Side chain by side chain: a nanobody against a RelE/ParE toxin

The target is a type II toxin-antitoxin system RelE/ParE family toxin from Actinomycetota.

Target sequence: MTERRDVRVSAQFFEDLDRQLDTERGHNGEPSAIDFQSIELIEIVEWFATDFDSLPPVFDGRSDYRVLIKNGILVRAMRVVGVLASDGAIELVGLDLDLRMGWD

Starting nanobody, numbered sequentially: EVQLVESGGGLVQAGGSLRLSCAASGFNVAFSDMGWYRQAPGKQRVVVASIRVLGRINYPDSVKGRFTISRDNAKNTVYLQMNSLKPEDTAVYYCAKSMRIFGFVHEHWGQGTQVTVSS

All structures and binding effects described here are inferred by computation, not observed in an experiment.

The first mutant is R56G+V105T. The binder's Arg56, in CDR2, rests against the target's Trp103, while Val105 in CDR3 has no consistent partner. The pair is predicted to be harmless but no help, so the starting sequence remains the working design. Gly56 only grazes the target's Arg100, and Thr105 finds nothing to hold. Elsewhere, the binder trades a salt bridge to target Asp96 for one to Arg79 and loses some CDR3 packing. Neither old side chain seems essential.

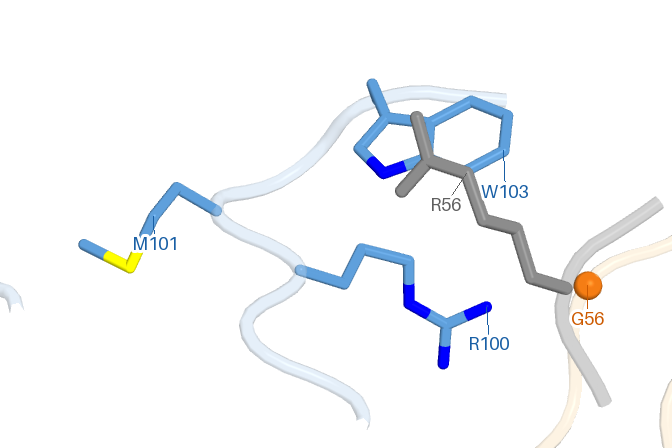
R56G beside target Arg100, Met101 and Trp103, with the old side chain in gray, the new one in orange and target residues in blue. Only one of the repeated predictions is pictured each time, with dashes for its possible hydrogen bonds; the description keeps to bonds found in a majority of the models.

Next comes L54I+M99S. Leu54 in CDR2 nestles among the target's strand residues Ala77 to Arg79 and Asp96 to Asp98, and Met99 in CDR3 touches target Val58. This mutant ranks lower and is set aside. It has no reliable modelled position on the target, so contacts cannot explain why. Isoleucine's branch near the backbone may fit poorly, or serine may give up useful nonpolar surface.

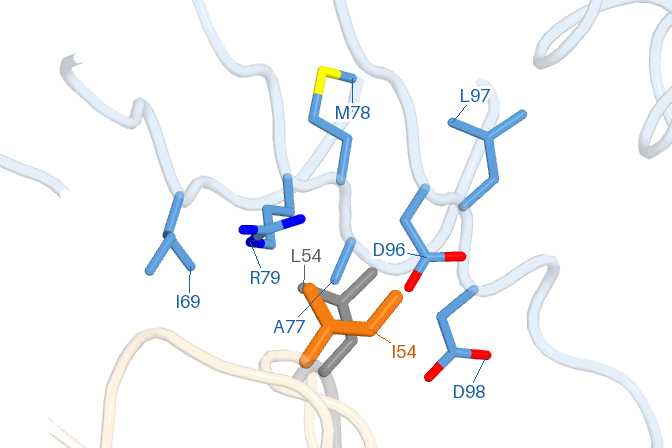
L54I among target Ala77 to Arg79 and Asp96 to Asp98.

F102H changes a CDR3 ring that lies against the target's Gln12, Tyr65, Val83, Glu91 and Val93, with its backbone hydrogen-bonded to that of Val93. The swap is computed to be favorable and enters the working design. His102 keeps the backbone bond and the packing with Tyr65 and Val93, and adds a hydrogen bond to Tyr65. That polar link probably outweighs the broader reach of phenylalanine.

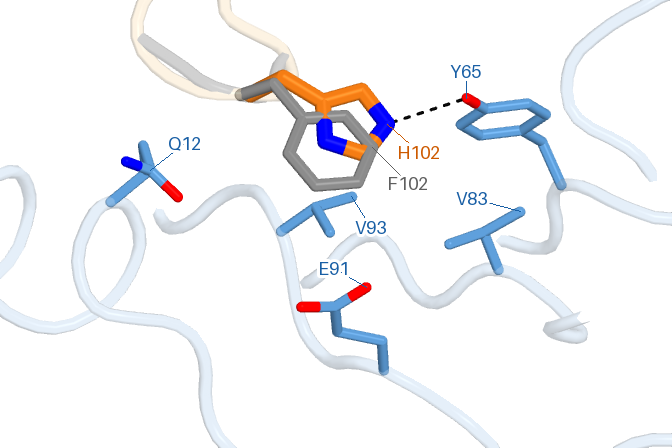
F102H with target Gln12, Tyr65, Val83, Glu91 and Val93.

R56G+I101L alters CDR2 and CDR3 together. The binder's Arg56 now lies against the target's Arg100, another positive charge, and Ile101 contacts target Tyr65 and Val93. The mutant comes out ahead in the prediction, and both swaps are kept. Leu101 meets Tyr65 and Val81, Gly56 makes little contact, and binder Val53 reaches target Asp96. Less charge repulsion, a better nonpolar fit, or both could be responsible.

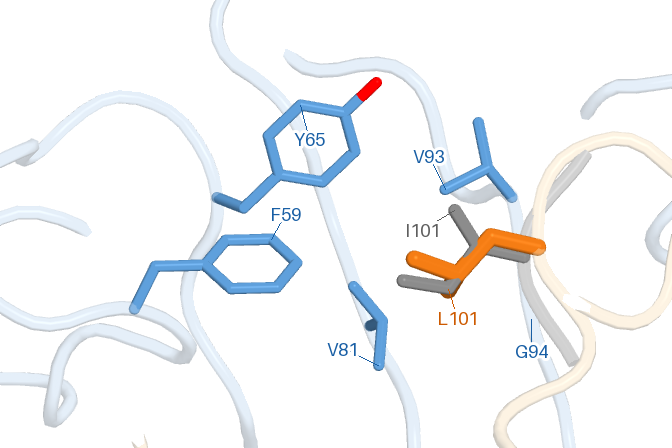
I101L near target Tyr65, Val81 and Val93.

L101S puts a small polar residue where the binder's leucine meets target Tyr65 and Val81. It is predicted to destabilize the complex severely, and Leu101 stays. No trustworthy pose emerges, but the likely cost is leaving a hydrophobic patch on the target's strands uncovered.

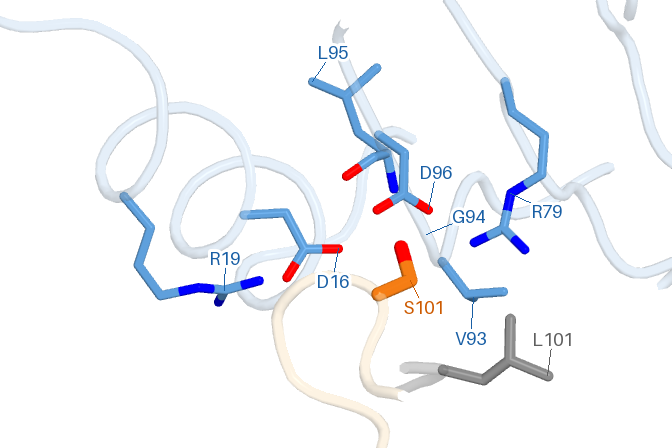
L101S laid onto the earlier design's pose, with target Arg79 and Val93 to Asp96.

One position back, R100Y replaces the binder's Arg100, which leans on Arg19 of a target helix despite their shared charge. The mutant ranks far lower and is dropped. Its placement is too uncertain to reveal new contacts. Arginine's flexibility or charge may offer something a rigid, neutral ring cannot, even beside another arginine.

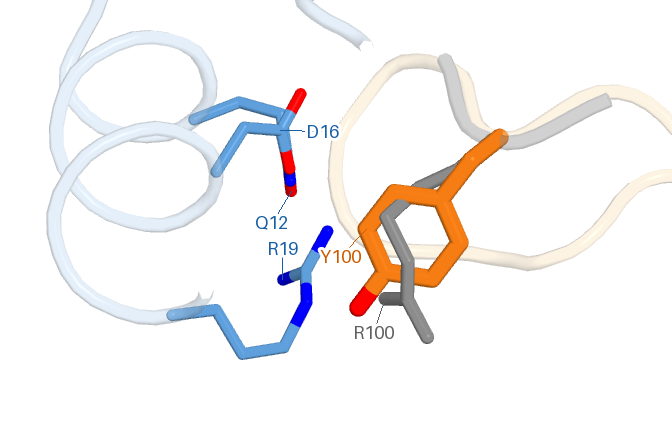
R100Y facing target Gln12, Asp16 and Arg19.

N28F+M99K+R100E spans CDR1 and CDR3. Binder Asn28 just brushes target Val58, Met99 sits against the same valine, and Arg100 adjoins target Arg19. The combination is computed to be strongly unfavorable, so none of it is carried forward. Again there is no dependable pose. A charged lysine beside valine is one suspect and the loss of arginine another, but their effects cannot be separated.

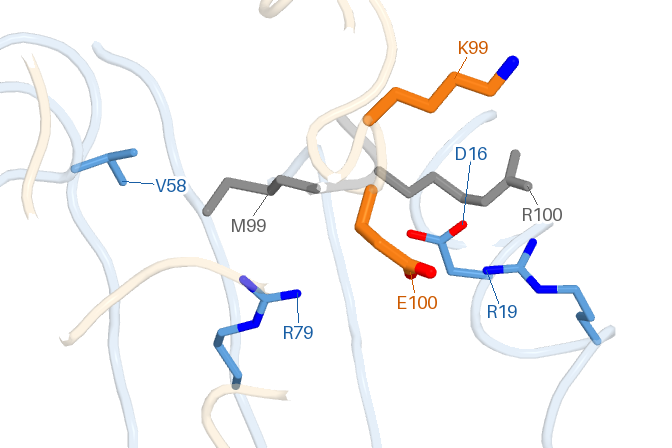
R100E and M99K with target Asp16, Arg19, Val58 and Arg79.

In N28F+F31V+R52Y, the swap at the lightly engaged Asn28 has different company. Phe31 in CDR1 covers target Pro56, Val67 and Ile69, and Arg52 in CDR2 forms a salt bridge with target Asp96. This mutant ranks higher and becomes the working design. Phe28 lies along the target's loop at Pro57, Phe59 and Asp60, with a backbone hydrogen bond to Val58. Val31 still reaches Val67 and Ile69, whereas Tyr52 has no lasting contact. Binder Val2 now meets target Phe59, and binder Asp33 forms a salt bridge with target Arg79. Fuller coverage of the loop may help, though no single swap can take the credit.

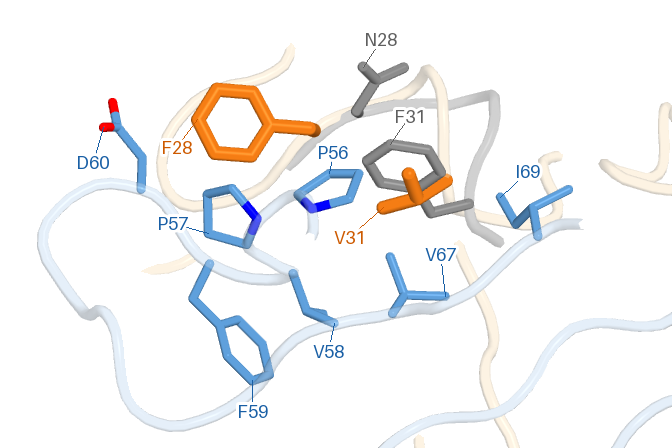
F31V and N28F along target Pro56 to Asp60, Val67 and Ile69.

L101F places an aromatic ring where the binder's leucine touches target Tyr65 and Val81. It is predicted to stabilize the complex and is kept. Phe101 holds both partners and adds Val93, while binder Met99 gains contact with target Arg79 and Val81. The larger side chain appears to fill this hydrophobic patch more completely.

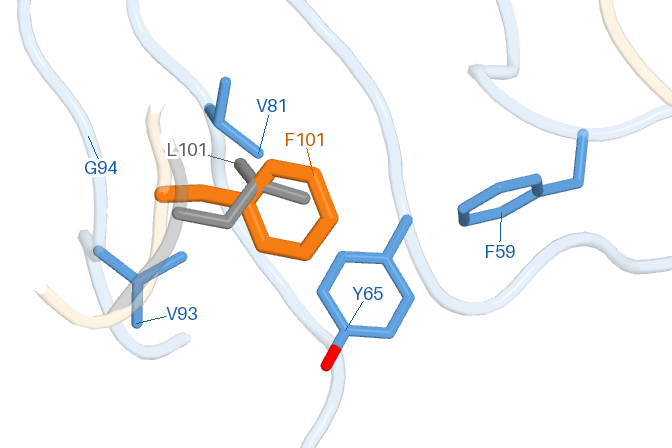
L101F beside target Tyr65, Val81 and Val93.

F28W enlarges the CDR1 ring that rests on target Pro57, Phe59 and Asp60. The ranking hardly moves, and Phe28 remains. Trptophan's extra ring brings no new partners, and the backbone bond to target Val58 persists, suggesting that the loop has room for more bulk but little use for it.

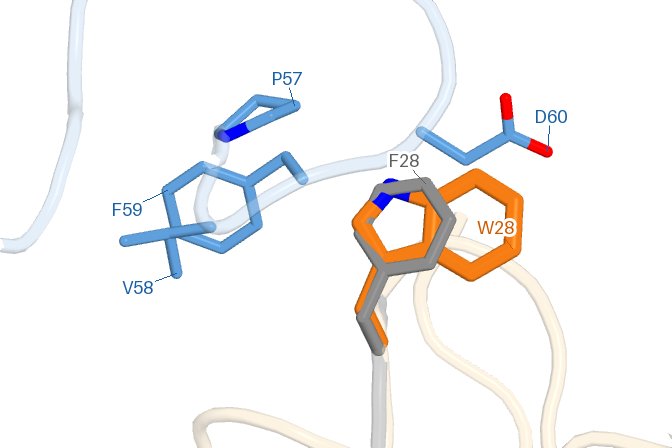
F28W against target Pro57 to Asp60.

F28N+M99I+F101L changes three nonpolar binder residues. Phe28 lines the target's loop, Met99 touches its Val58, Val67, Arg79 and Val81, and Phe101 covers its Tyr65, Val81 and Val93. The mutant comes out far behind in the prediction and is discarded. Asn28 keeps only the backbone bond, Ile99 scarcely reaches Val58 and Val81, and Leu101 lets go of Val93. Thinner packing in several places probably adds up.

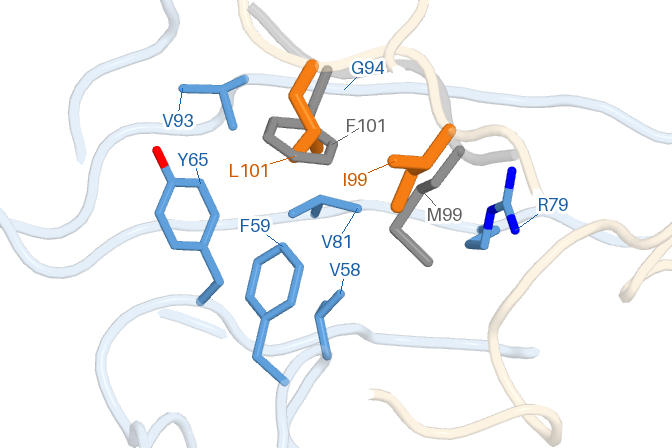
F101L and M99I with target Val58, Tyr65, Arg79, Val81 and Val93.

F28N alone removes the binder's ring from target Pro57, Phe59 and Asp60. The swap is predicted to be harmless, with no clear gain, so the working design keeps Phe28. Asn28 preserves the backbone bond to target Val58 and hydrogen-bonds to the backbone of Pro57, while binder Gly26 gains a bond to Asp60. Polar contacts seem able to replace the packing here, which points to positions 99 and 101 for the previous mutant's fall.

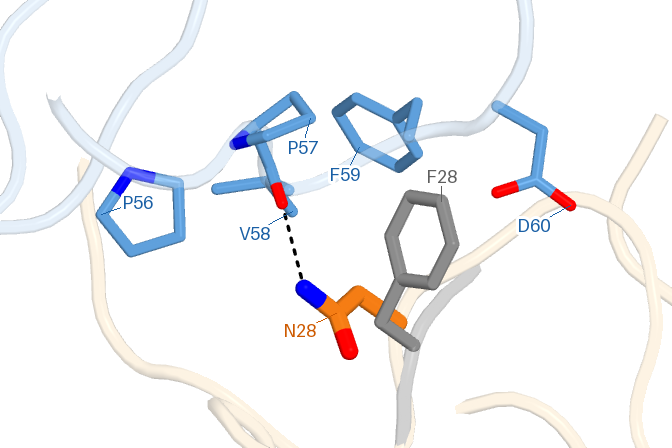
F28N alongside target Pro56 to Asp60.

F28N+V31F+F101L restores three earlier residues. It affects the binder's Phe28 on the target loop, Val31 on target Val67 and Ile69, and Phe101 on the patch around target Tyr65. Together the swaps are predicted to be harmful, and they are not kept. Phe31 regains target Pro56, but Asn28 makes little contact, Leu101 loses Val93, and the salt bridge from binder Asp33 to target Arg79 disappears. Leucine has already ranked below phenylalanine at 101, so it plausibly explains part of the drop.

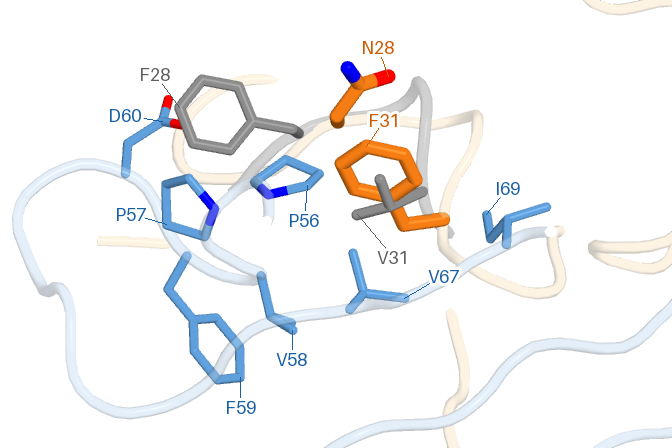
V31F and F28N near target Pro56 to Asp60, Val67 and Ile69.

F101V substitutes a short, branched side chain for the binder's ring on target Tyr65, Val81 and Val93. It ranks lower, leaving Phe101 in place. Valine touches the same residues, although binder Met99 loses contact with Val81. A smaller side chain presumably buries less surface even when its partners are unchanged.

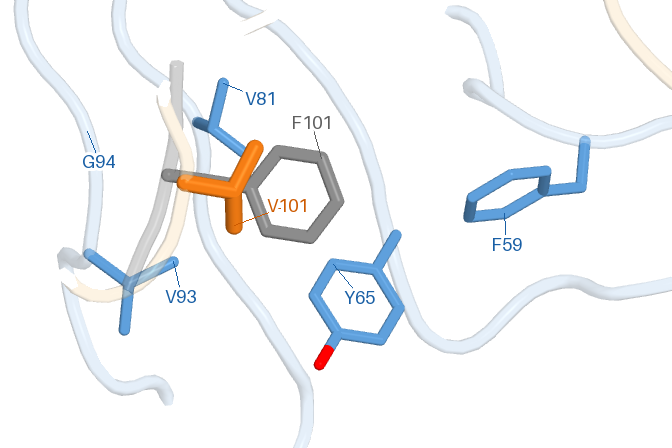
F101V among target Tyr65, Val81 and Val93.

R100H+F101H puts histidines at adjacent CDR3 positions. In the working design, binder Arg100 touches target Arg19 and forms a salt bridge with Asp16, while Phe101 occupies the Tyr65 patch. The pair is computed to be highly unfavorable and is rejected. His100 only skims target Asp16 and Gly94, His101 has no stable partner, and binder His102 loses its hydrogen bond to Tyr65. Both the missing salt bridge and a polar ring at a hydrophobic site may contribute.

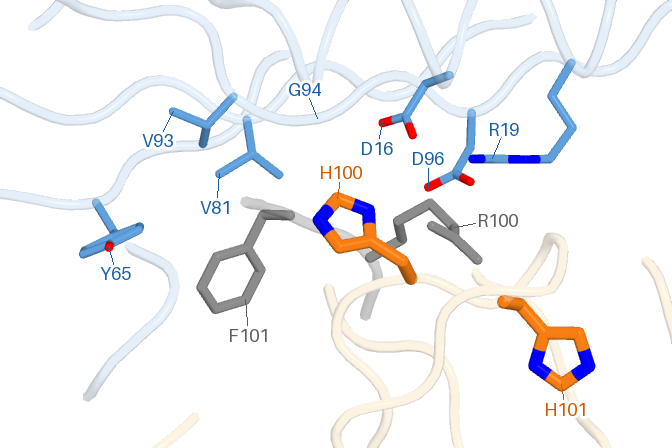
R100H and F101H with target Asp16, Arg19, Tyr65, Val81 and Val93.

L54K introduces a positive charge where the CDR2 leucine sits among target Ala77 to Arg79 and Asp96 to Asp98. The prediction puts it far behind, and Leu54 is retained. The binder shifts on the target, and Lys54 makes no persistent contact. Despite its aspartates, this site seems to call for a snug nonpolar side chain.

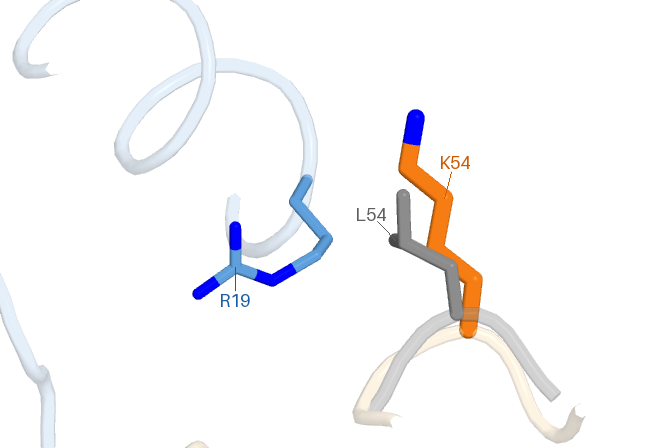
L54K with target Arg19, the old binder laid onto the new pose.

S32R lengthens a CDR1 residue that lightly touches the target's Arg79. It is predicted to be very harmful, so Ser32 stays. With no credible pose to inspect, the cause is uncertain, but arginine could crowd the interface or repel Arg79.

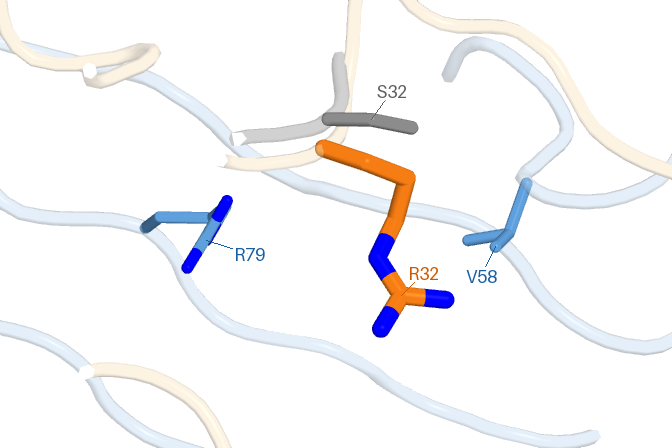
S32R near target Val58 and Arg79.

The best design overall is the working design reached with L101F. Relative to the start it carries N28F+F31V+R52Y+R56G+I101F+F102H, and it ranks far higher, with a confidently predicted interface.

Its sequence: EVQLVESGGGLVQAGGSLRLSCAASGFFVAVSDMGWYRQAPGKQRVVVASIYVLGGINYPDSVKGRFTISRDNAKNTVYLQMNSLKPEDTAVYYCAKSMRFHGFVHEHWGQGTQVTVSS

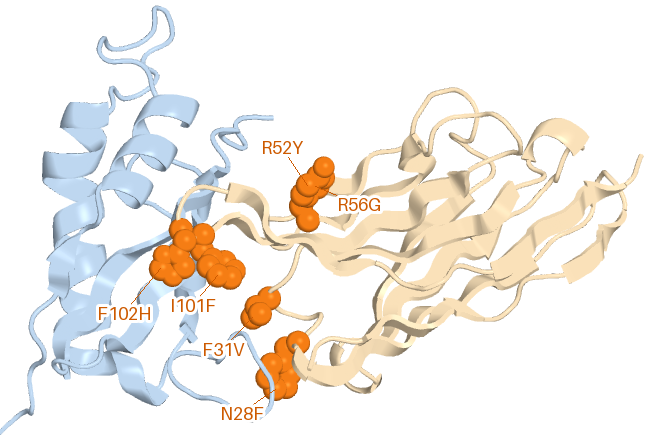
The whole final complex, with the target in pale blue, the binder in pale orange and side chains that differ from the start as orange spheres.

Against this target, the predictions favor a binder that covers the strands with well-fitted hydrophobic side chains. Binder position 101 is the clearest case: on target Tyr65, Val81 and Val93, phenylalanine outranks leucine and valine, and serine falls far behind. Leucine is preferred at 54, between the target's Arg79 and Asp96 strands. Methionine appears to suit 99, although it is only ever swapped alongside other residues.

Around that core, the favored polar contacts are binder His102 with target Tyr65 and the Val93 backbone, binder Arg100 with target Asp16, and probably binder Asp33 with target Arg79. CDR1 follows the target's Pro57 to Asp60 loop through backbone hydrogen bonds, and its position 28 accepts phenylalanine, tryptophan or asparagine about equally.

The predictions argue against small or polar residues at binder position 101, lysine at 54 and arginine at 32. They also favor leaving the binder's Arg100 alone: despite the like charge beside it, every mutant that replaces it ranks far lower.